# Reshaping a nanobody against a DUF6911 family protein

The target is a DUF6911 family protein from Enterobacteriaceae, possibly just one domain of it.

Target sequence: MDWKKGTLTLDILNSGDDSAEMLQVRTENDYYLITLGEIVEDEYQVRTYWDSSKPDIGMVILGDYWPESQLTKDCELIVKILKEFFDTGNVSKELLN

Starting nanobody: QVQLQESGGGLVQPGGSLRLSCAASGFLSGALLTRWYRQAPGEEREFVAFITSKFGSTNYADSVKGRFTISRDNGKNTLYLQMNSLKPEDTAVYFCVAQFDIDTPSWGQGTQVTVSS

A model of the two together, with the target as the first chain:
């Protein structure tokens, strides 16, 4: 198996005139980047995990620079977010903001 | 797909300043983050700076710290790079990058900055 773990993407397509809502998880070296894409007032925007206790130091992951504050090593948190998305079609703002 | 258009590049003397702008067709403050990259001829693209969308936190490559400032004007939906104390080694095409999708960032076309005596 390659060293790269890859990206999981979960889409929700709303009926009517909305665009899809999308949850993405990508991982490398035991770090997780997790985001929820949504349409709010006709604008696409993305909510993410964010740890205010970490500096916004750039970290190279998946071939690009990502802020360390948007990464987590907490796999249990990732599972919790995935389950909430699967069960409800959304994720609370306490988990992704 | 968000469309990005850089401007403000040009020829400048060492020690001079330039301000790059990046206009976007999408809502930049809704992205995960926005970045500046640069690429000199024959070299790989090099990270310059990012600014996070939610809280406006910034980070810089060591080679530009203290000389460059990334900023964003949400009212104009525009990303900026203020470049001061320019050196010949800053010569490159500068790209604006917006990250809405983990796998597929949106790139501008680039603007040339040339620092030469």
């Amino acid at each position: 198996m390659d060293w790269k773990k890859g990206t999981l993407t979960l889409d929700i397509l709303n009926s009517g005139d909305d665009s899809a809502e999308m949850l993405q998880v990508r991982t490398e070296n035991d770090y997780y980047l997790i985001t929820l894409g949504e349409i709010v007032e006709d604008e696409y925007q993305v909510r993410t995990y964010w740890d205010s206790s970490k500096p916004d130091i750039g970290m190279v992951i998946l071939g690009d620079y990502w802020p360390e504050s948007q990464l987590t090593k907490d796999c249990e948190l990732i599972v919790k977010i995935l389950k909430e998305f699967f069960d409800t079609g959304n994720v609370s703002k306490e988990l992704l903001n | 797909q968000v469309q990005l258009q850089e401007s403000g590049g040009g020829l400048v003397q060492p020690g001079g300043s330039l301000r790059l702008s990046c206009a976007a067709s999408g809502f930049l403050s809704g992205a995960l983050l926005t970045r500046w990259y640069r690429q000199a001829p024959g070299e790989e693209r090099e990270f310059v700076a990012f600014i996070t969308s939610k809280f406006g936190s910034t980070n810089y490559a060591d080679s530009v710290k203290g000389r460059f400032t990334i900023s964003r004007d949400n009212g104009k939906n525009t990303l900026y790079l203020q470049m001061n104390s320019l050196k010949p080694e800053d010569t490159a095409v500068y790209f604006c990058v917006a990250q809405f999708d983990i796998d597929t960032p949106s790139w501008g076309q680039g603007t040339q900055v040339t620092v030469s005596s």

Residues are numbered sequentially along each chain, without an antibody numbering scheme. All structures here are computed, and every change in binding is a prediction rather than a measurement.

The starting design sits across the target's strands and neighbouring loops. In CDR1, L32 lies against the target's T35, V46, T48 and W66, while R35 forms a salt bridge with its D64. In CDR2, F50 covers the target's G58, W66 and P67. In CDR3, I102 rests among the target's Q24, R26, L33 and T35, and D103 pairs with that same arginine.

Each mutant carries two swaps and is compared with the parent sequence, the leading design at that point.

1. The first mutant combines T34→Q in CDR1 with F55→L in CDR2. T34 has no lasting contact with the target, and F55 leans on the target's W50. Predicted binding is improved. Q34 also makes no lasting contact, L55 still meets W50, and the binder's F27 picks up the target's Q45. An aliphatic side chain seems sufficient beside the tryptophan, but the contacts do not show which swap brings the gain. Both are carried forward into the new parent sequence.

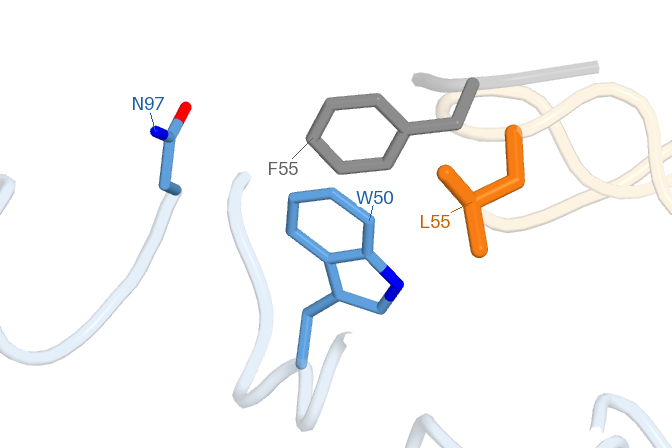
F55→L near the target's W50 and N97, with the old side chain gray, the new one orange and target residues blue. Here and below, any dashes link polar atoms that lie close in one sampled model; only those that persist from model to model count as bonds in the text.

2. Next come F50→E and F100→V. In the parent, F50 spans the target's G58, Y65, W66 and P67, and CDR3's F100 lies against its Y44 and Q45. The mutant is far inferior by the score, with no reliable placement on the target. A charged glutamate probably suits the aromatic and proline rings poorly, and valine has less reach than phenylalanine. The parent stays.

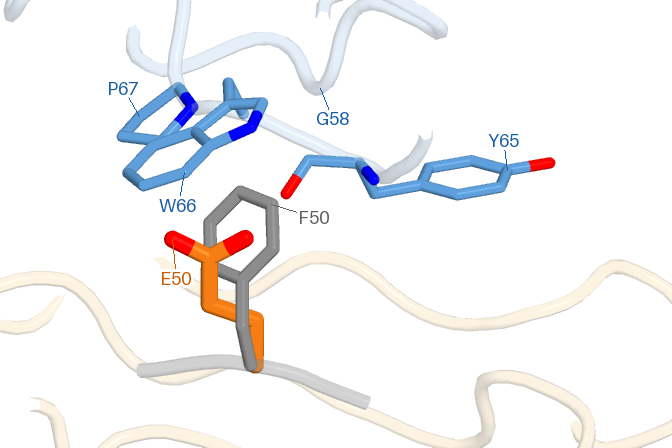
F50→E overlaid on the parent's pose, with the target's G58, Y65, W66 and P67.

3. L32→Q and I102→Q replace two branched hydrocarbons with amides. L32 touches the target's T35, V46, T48 and W66, and its backbone hydrogen-bonds to Q70. I102 contacts the target's Q24, R26, L33 and T35, with a backbone bond to Q24. Predicted binding is sharply reduced, and the pose becomes uncertain. Burying polar groups at these largely nonpolar contacts may be costly.

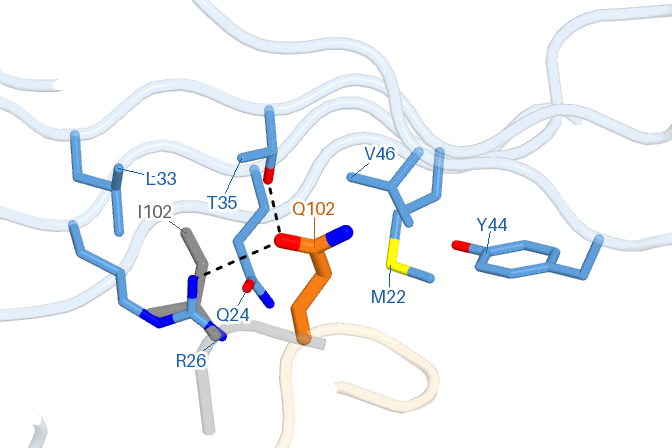
I102→Q among the target's M22, Q24, R26, L33, T35, Y44 and V46.

4. This mutant pairs G26→D with F50→W. G26, in CDR1, only grazes the target's E43, whereas F50 covers the patch around its W66. The pair is expected to hurt badly, and no dependable complex emerges. Tryptophan may be too broad for the patch, or the new aspartate may repel E43.

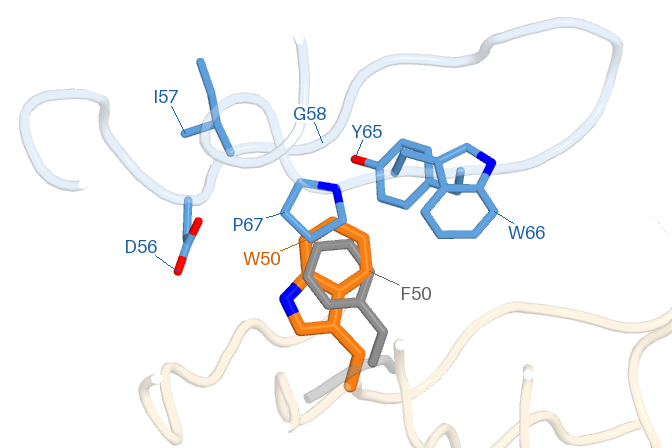
F50→W beside the target's D56, I57, G58, Y65, W66 and P67.

5. Both G30→Y and L33→I fall in CDR1. G30 makes a backbone-to-backbone hydrogen bond with the target's V46, and the binder's L33 touches the target's W66. By the score, the result is far inferior, without a trustworthy pose. A large ring could obstruct the close backbone approach that glycine allows, though isoleucine's different branching might also disturb the loop.

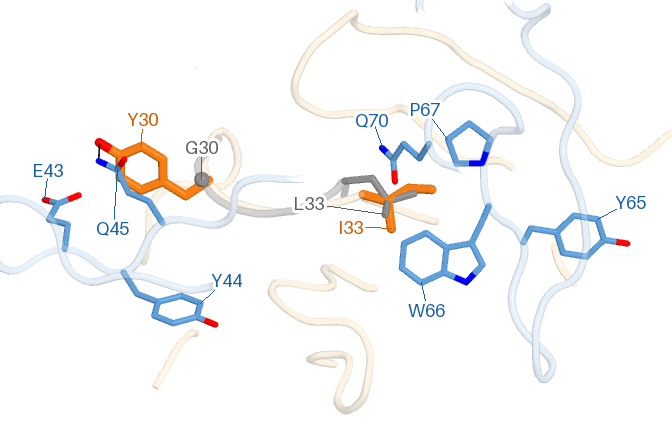
G30→Y and L33→I with the target's E43, Y44, Q45, Y65, W66, P67 and Q70.

6. A31→V and I102→W each add bulk. A31, in CDR1, brushes the target's V46, while I102 nestles between its Q24, R26, L33 and T35. Predicted binding is greatly reduced, and the nanobody finds no convincing position. The space that accommodates isoleucine may be too tight for an indole, but valine could be crowding CDR1 as well.

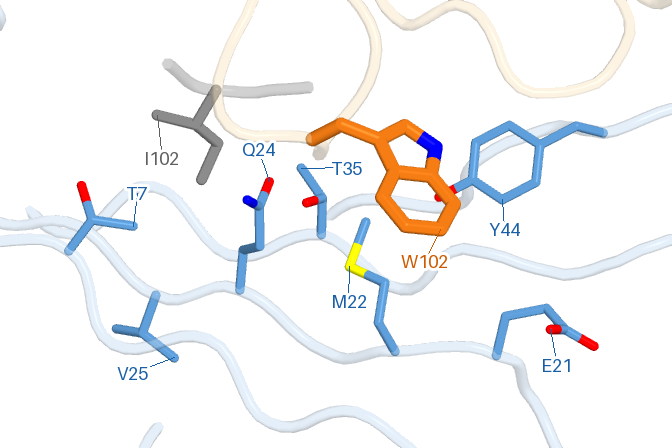
I102→W overlaid on the parent's pose, with the target's T7, E21, M22, Q24, V25, T35 and Y44.

7. A31→V returns, now with N59→L in CDR2. A31 has only its light contact with the target's V46, and N59 skims its D56, I57, G58 and Y65. These swaps are expected to hurt severely, leaving the binding mode unresolved. Such faint original contacts explain little. Valine at 31 is shared with the previous mutant, which makes it a suspect without isolating it.

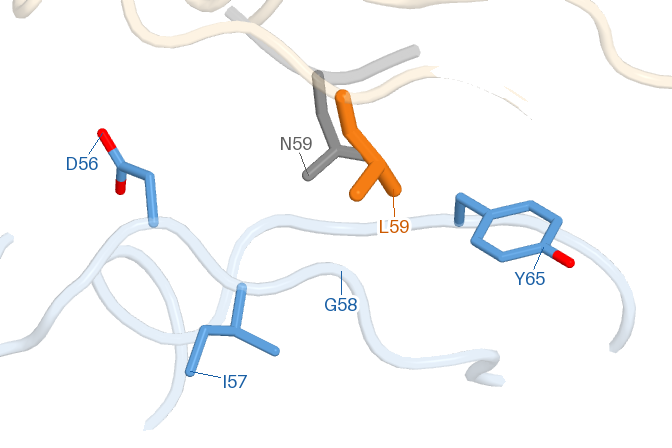
N59→L near the target's D56, I57, G58 and Y65.

8. Here the swaps are F50→L and D103→E. F50 lies over the target's G58, Y65, W66 and P67. D103 touches and hydrogen-bonds to the target's T7 and forms a salt bridge with its R26. Predicted binding is reduced, although the complex keeps a defined pose. L50 retains Y65 and P67 but loses G58 and W66, and E103 keeps T7 but loses the salt bridge. The binder's L33 gains the target's P67, and I102 adds a backbone bond to R26. These gains apparently cannot offset the smaller footprint and the missing charge pair, so the parent stays.

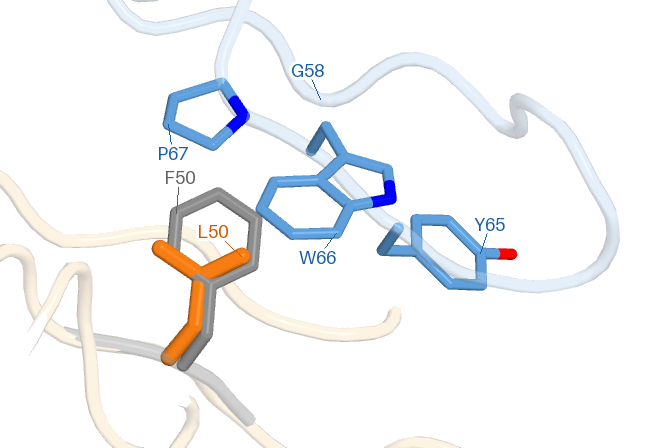
F50→L with the target's G58, Y65, W66 and P67.

9. L32→G is tried with N59→D. L32 fills the space by the target's T35, V46, T48 and W66, while N59 sits loosely near its D56 to G58 stretch and Y65. The score puts this mutant far below the parent, and its placement is unreliable. Glycine removes the whole leucine side chain, probably leaving a gap, and aspartate brings a negative charge close to D56.

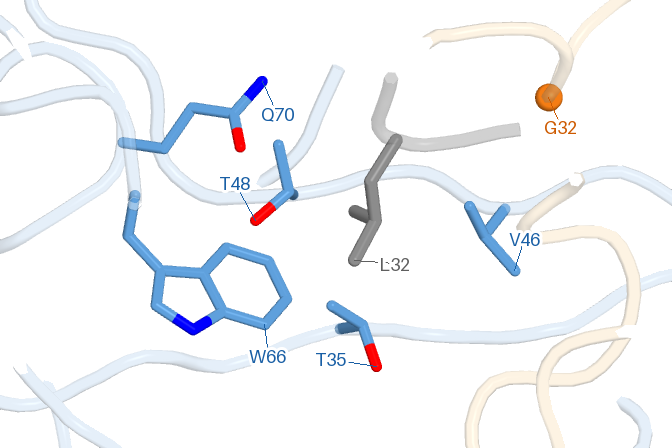
L32→G overlaid on the parent's pose, with the target's T35, V46, T48, W66 and Q70.

10. Q34→M and L55→G revisit the positions changed in the first mutant. Q34 makes no persistent target contact, and L55 rests on the target's W50. Predicted binding is much reduced, with no credible pose. Losing the nonpolar cover on W50 is a plausible cause, while any effect of methionine is not evident from the contacts.

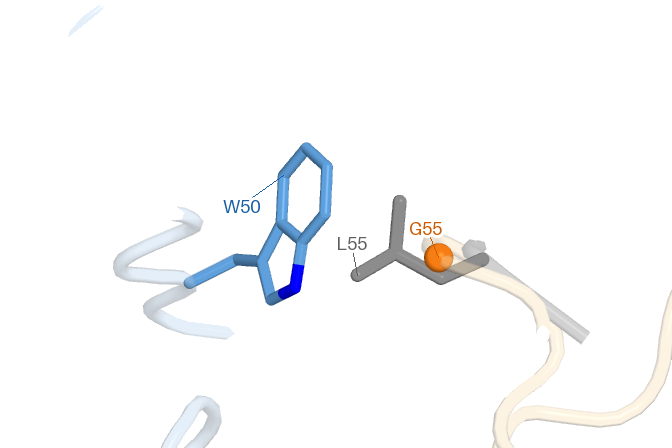
L55→G beside the target's W50.

11. This time CDR1 receives F27→L and R35→M. F27 lies along the target's E43 and Q45, with a backbone hydrogen bond to E43. R35 contacts the target's D64, forms a salt bridge with it and hydrogen-bonds to the backbone of Y65. The combination is expected to hurt considerably, and the model cannot settle on a complex. Methionine can reproduce neither of arginine's polar interactions, a likely cost, although the smaller side chain at 27 may contribute.

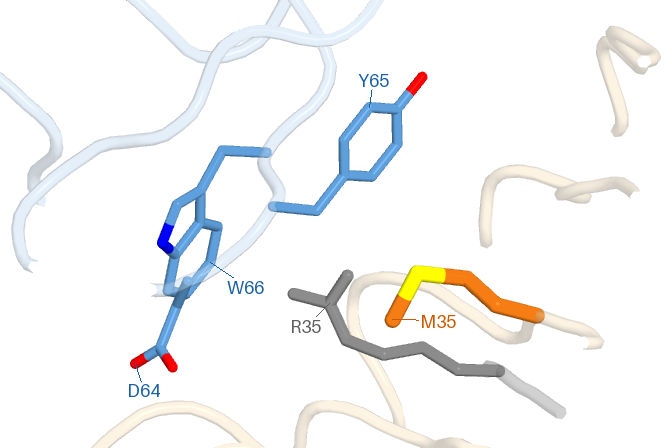
R35→M with the target's D64, Y65 and W66.

12. F27→G accompanies D101→Y. F27 contacts the target's E43 and Q45, and D101, in CDR3, hydrogen-bonds to its Q24. The mutant is inferior by the score but still has a defined pose. G27 just skims E43, while Y101 gives up Q24 to lie against the target's M22 and Y44. The binder's D103 trades its hydrogen bond to T7 and salt bridge with R26 for a bond to Q24. Its I102 gains a backbone bond to R26, and its R35 sits less snugly on D64. The new aromatic contacts seem too little to repay these losses, and the parent is kept.

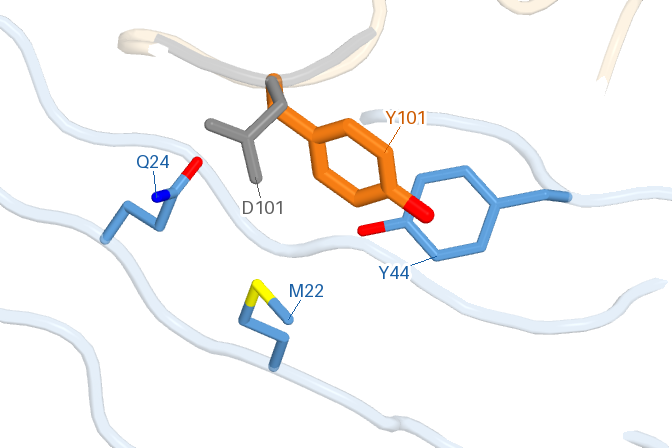
D101→Y near the target's M22, Q24 and Y44.

13. Within CDR2, L55→K joins N59→P. L55 touches the target's W50, and N59 has only glancing contact with its D56, I57, G58 and Y65. Predicted binding is strongly reduced, and no pose can be trusted. Proline may distort the backbone at 59, and a charged lysine may be a poorer partner for W50 than leucine.

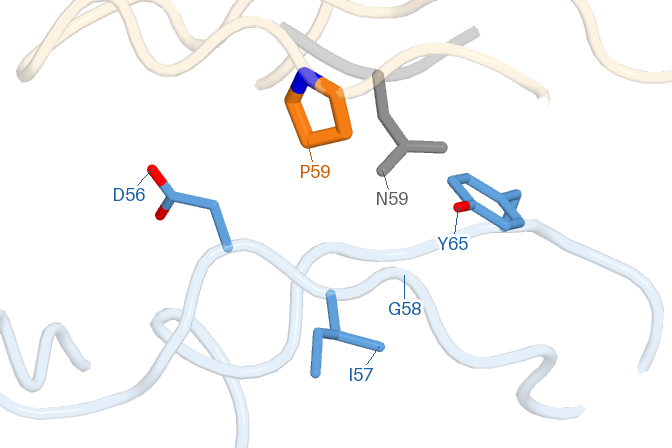
N59→P with the target's D56, I57, G58 and Y65.

14. F50→Y and N59→Y place two tyrosines in CDR2. F50 covers the target's G58, Y65, W66 and P67, while N59 hardly reaches the adjoining surface. This mutant is superior by the score. Y50 keeps all of phenylalanine's partners, and Y59 settles against the target's I57, G58 and Y65. The binder's L33 gains P67, although L32 loses its backbone bond to Q70. Preserving one ring while adding a second probably covers this surface more fully, though neither swap is tested alone. Both enter the parent sequence.

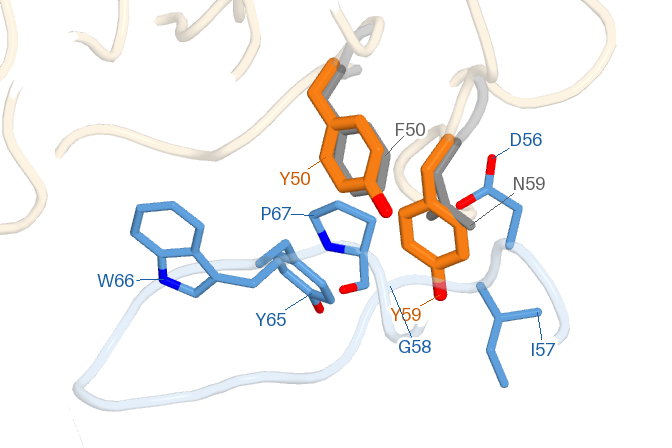
F50→Y and N59→Y with the target's D56, I57, G58, Y65, W66 and P67.

15. On this parent, F27→L is paired with Q99→K. F27 lies along the target's E43 and Q45, and CDR3's Q99 touches its W66. The swaps are expected to hurt a great deal, and the pose is left in doubt. Lysine may bury an unpaired charge beside W66. Since even glycine at 27 allowed a defined pose in mutant 12, losing that ring is unlikely to be the whole explanation.

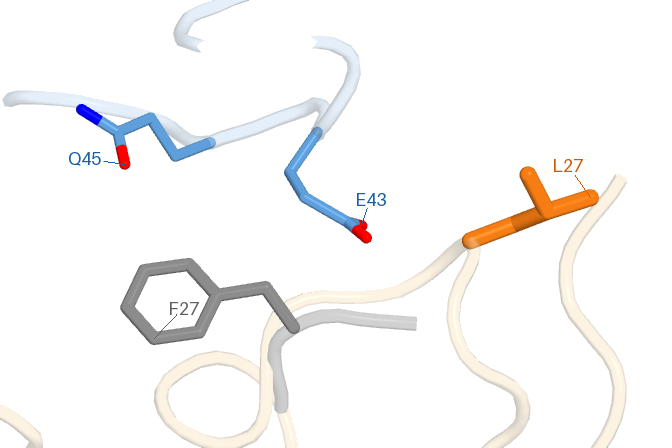
F27→L overlaid on the parent's pose, with the target's E43 and Q45.

16. G30→R is combined with Y50→H. G30 bonds through its backbone to the target's V46, and Y50 spreads over its G58, Y65, W66 and P67. Predicted binding is heavily reduced, with no dependable placement. Arginine, like tyrosine earlier, may crowd the backbone contact at 30, and histidine offers a smaller, more polar ring at 50. The parent is retained.

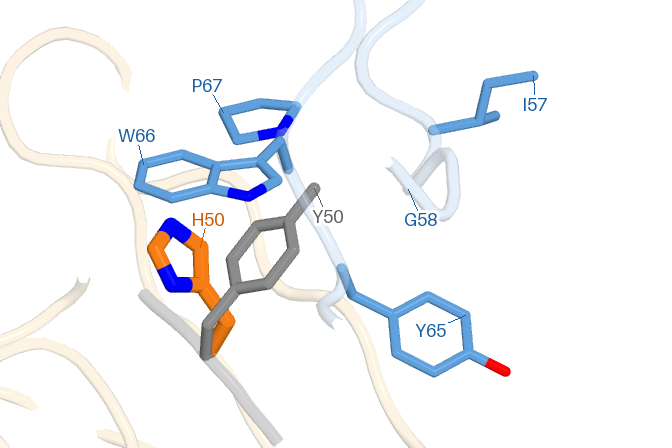
Y50→H overlaid on the parent's pose, with the target's I57, G58, Y65, W66 and P67.

The best design overall is mutant 14, which carries T34→Q, F50→Y, F55→L and N59→Y. It is far superior to the start by the score, and its predicted interface is moderately confident.

Final sequence: QVQLQESGGGLVQPGGSLRLSCAASGFLSGALLQRWYRQAPGEEREFVAYITSKLGSTYYADSVKGRFTISRDNGKNTLYLQMNSLKPEDTAVYFCVAQFDIDTPSWGQGTQVTVSS

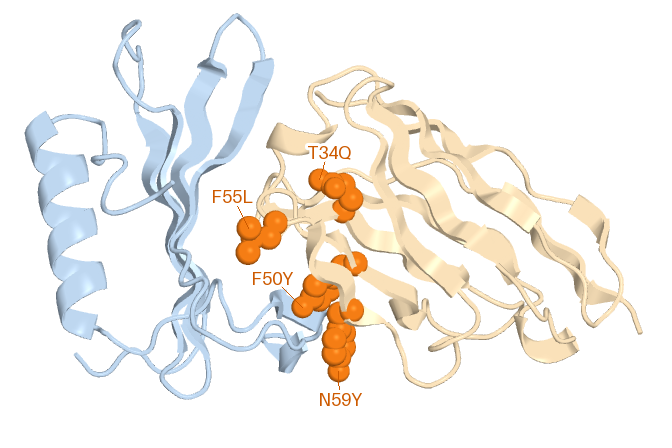
The final complex, with the target pale blue, the binder pale orange and the side chains that differ from the start as orange spheres.

So what does this target want from a binder? Because the swaps come in pairs, preferences at single positions remain inferences. The predictions favor aromatic cover over the target's I57, G58 and Y65 to P67, supplied by phenylalanine or tyrosine at binder position 50 and tyrosine at 59. They also favor medium-sized nonpolar side chains in the binder: L32 and L33 by the target's W66, I102 by its L33 and T35, and L55 on its W50. The binder's F27 and G30 hold CDR1 along the target's E43 to V46 strand.

Around these contacts, the favored designs keep the binder's R35 paired with the target's D64, D103 with R26 and T7, and D101 with Q24. The predictions argue against adding bulk at binder positions 30, 31 or 102, cutting 27, 32 or 55 back to glycine, putting charged or strongly polar groups at the nonpolar contacts, and giving up either salt bridge.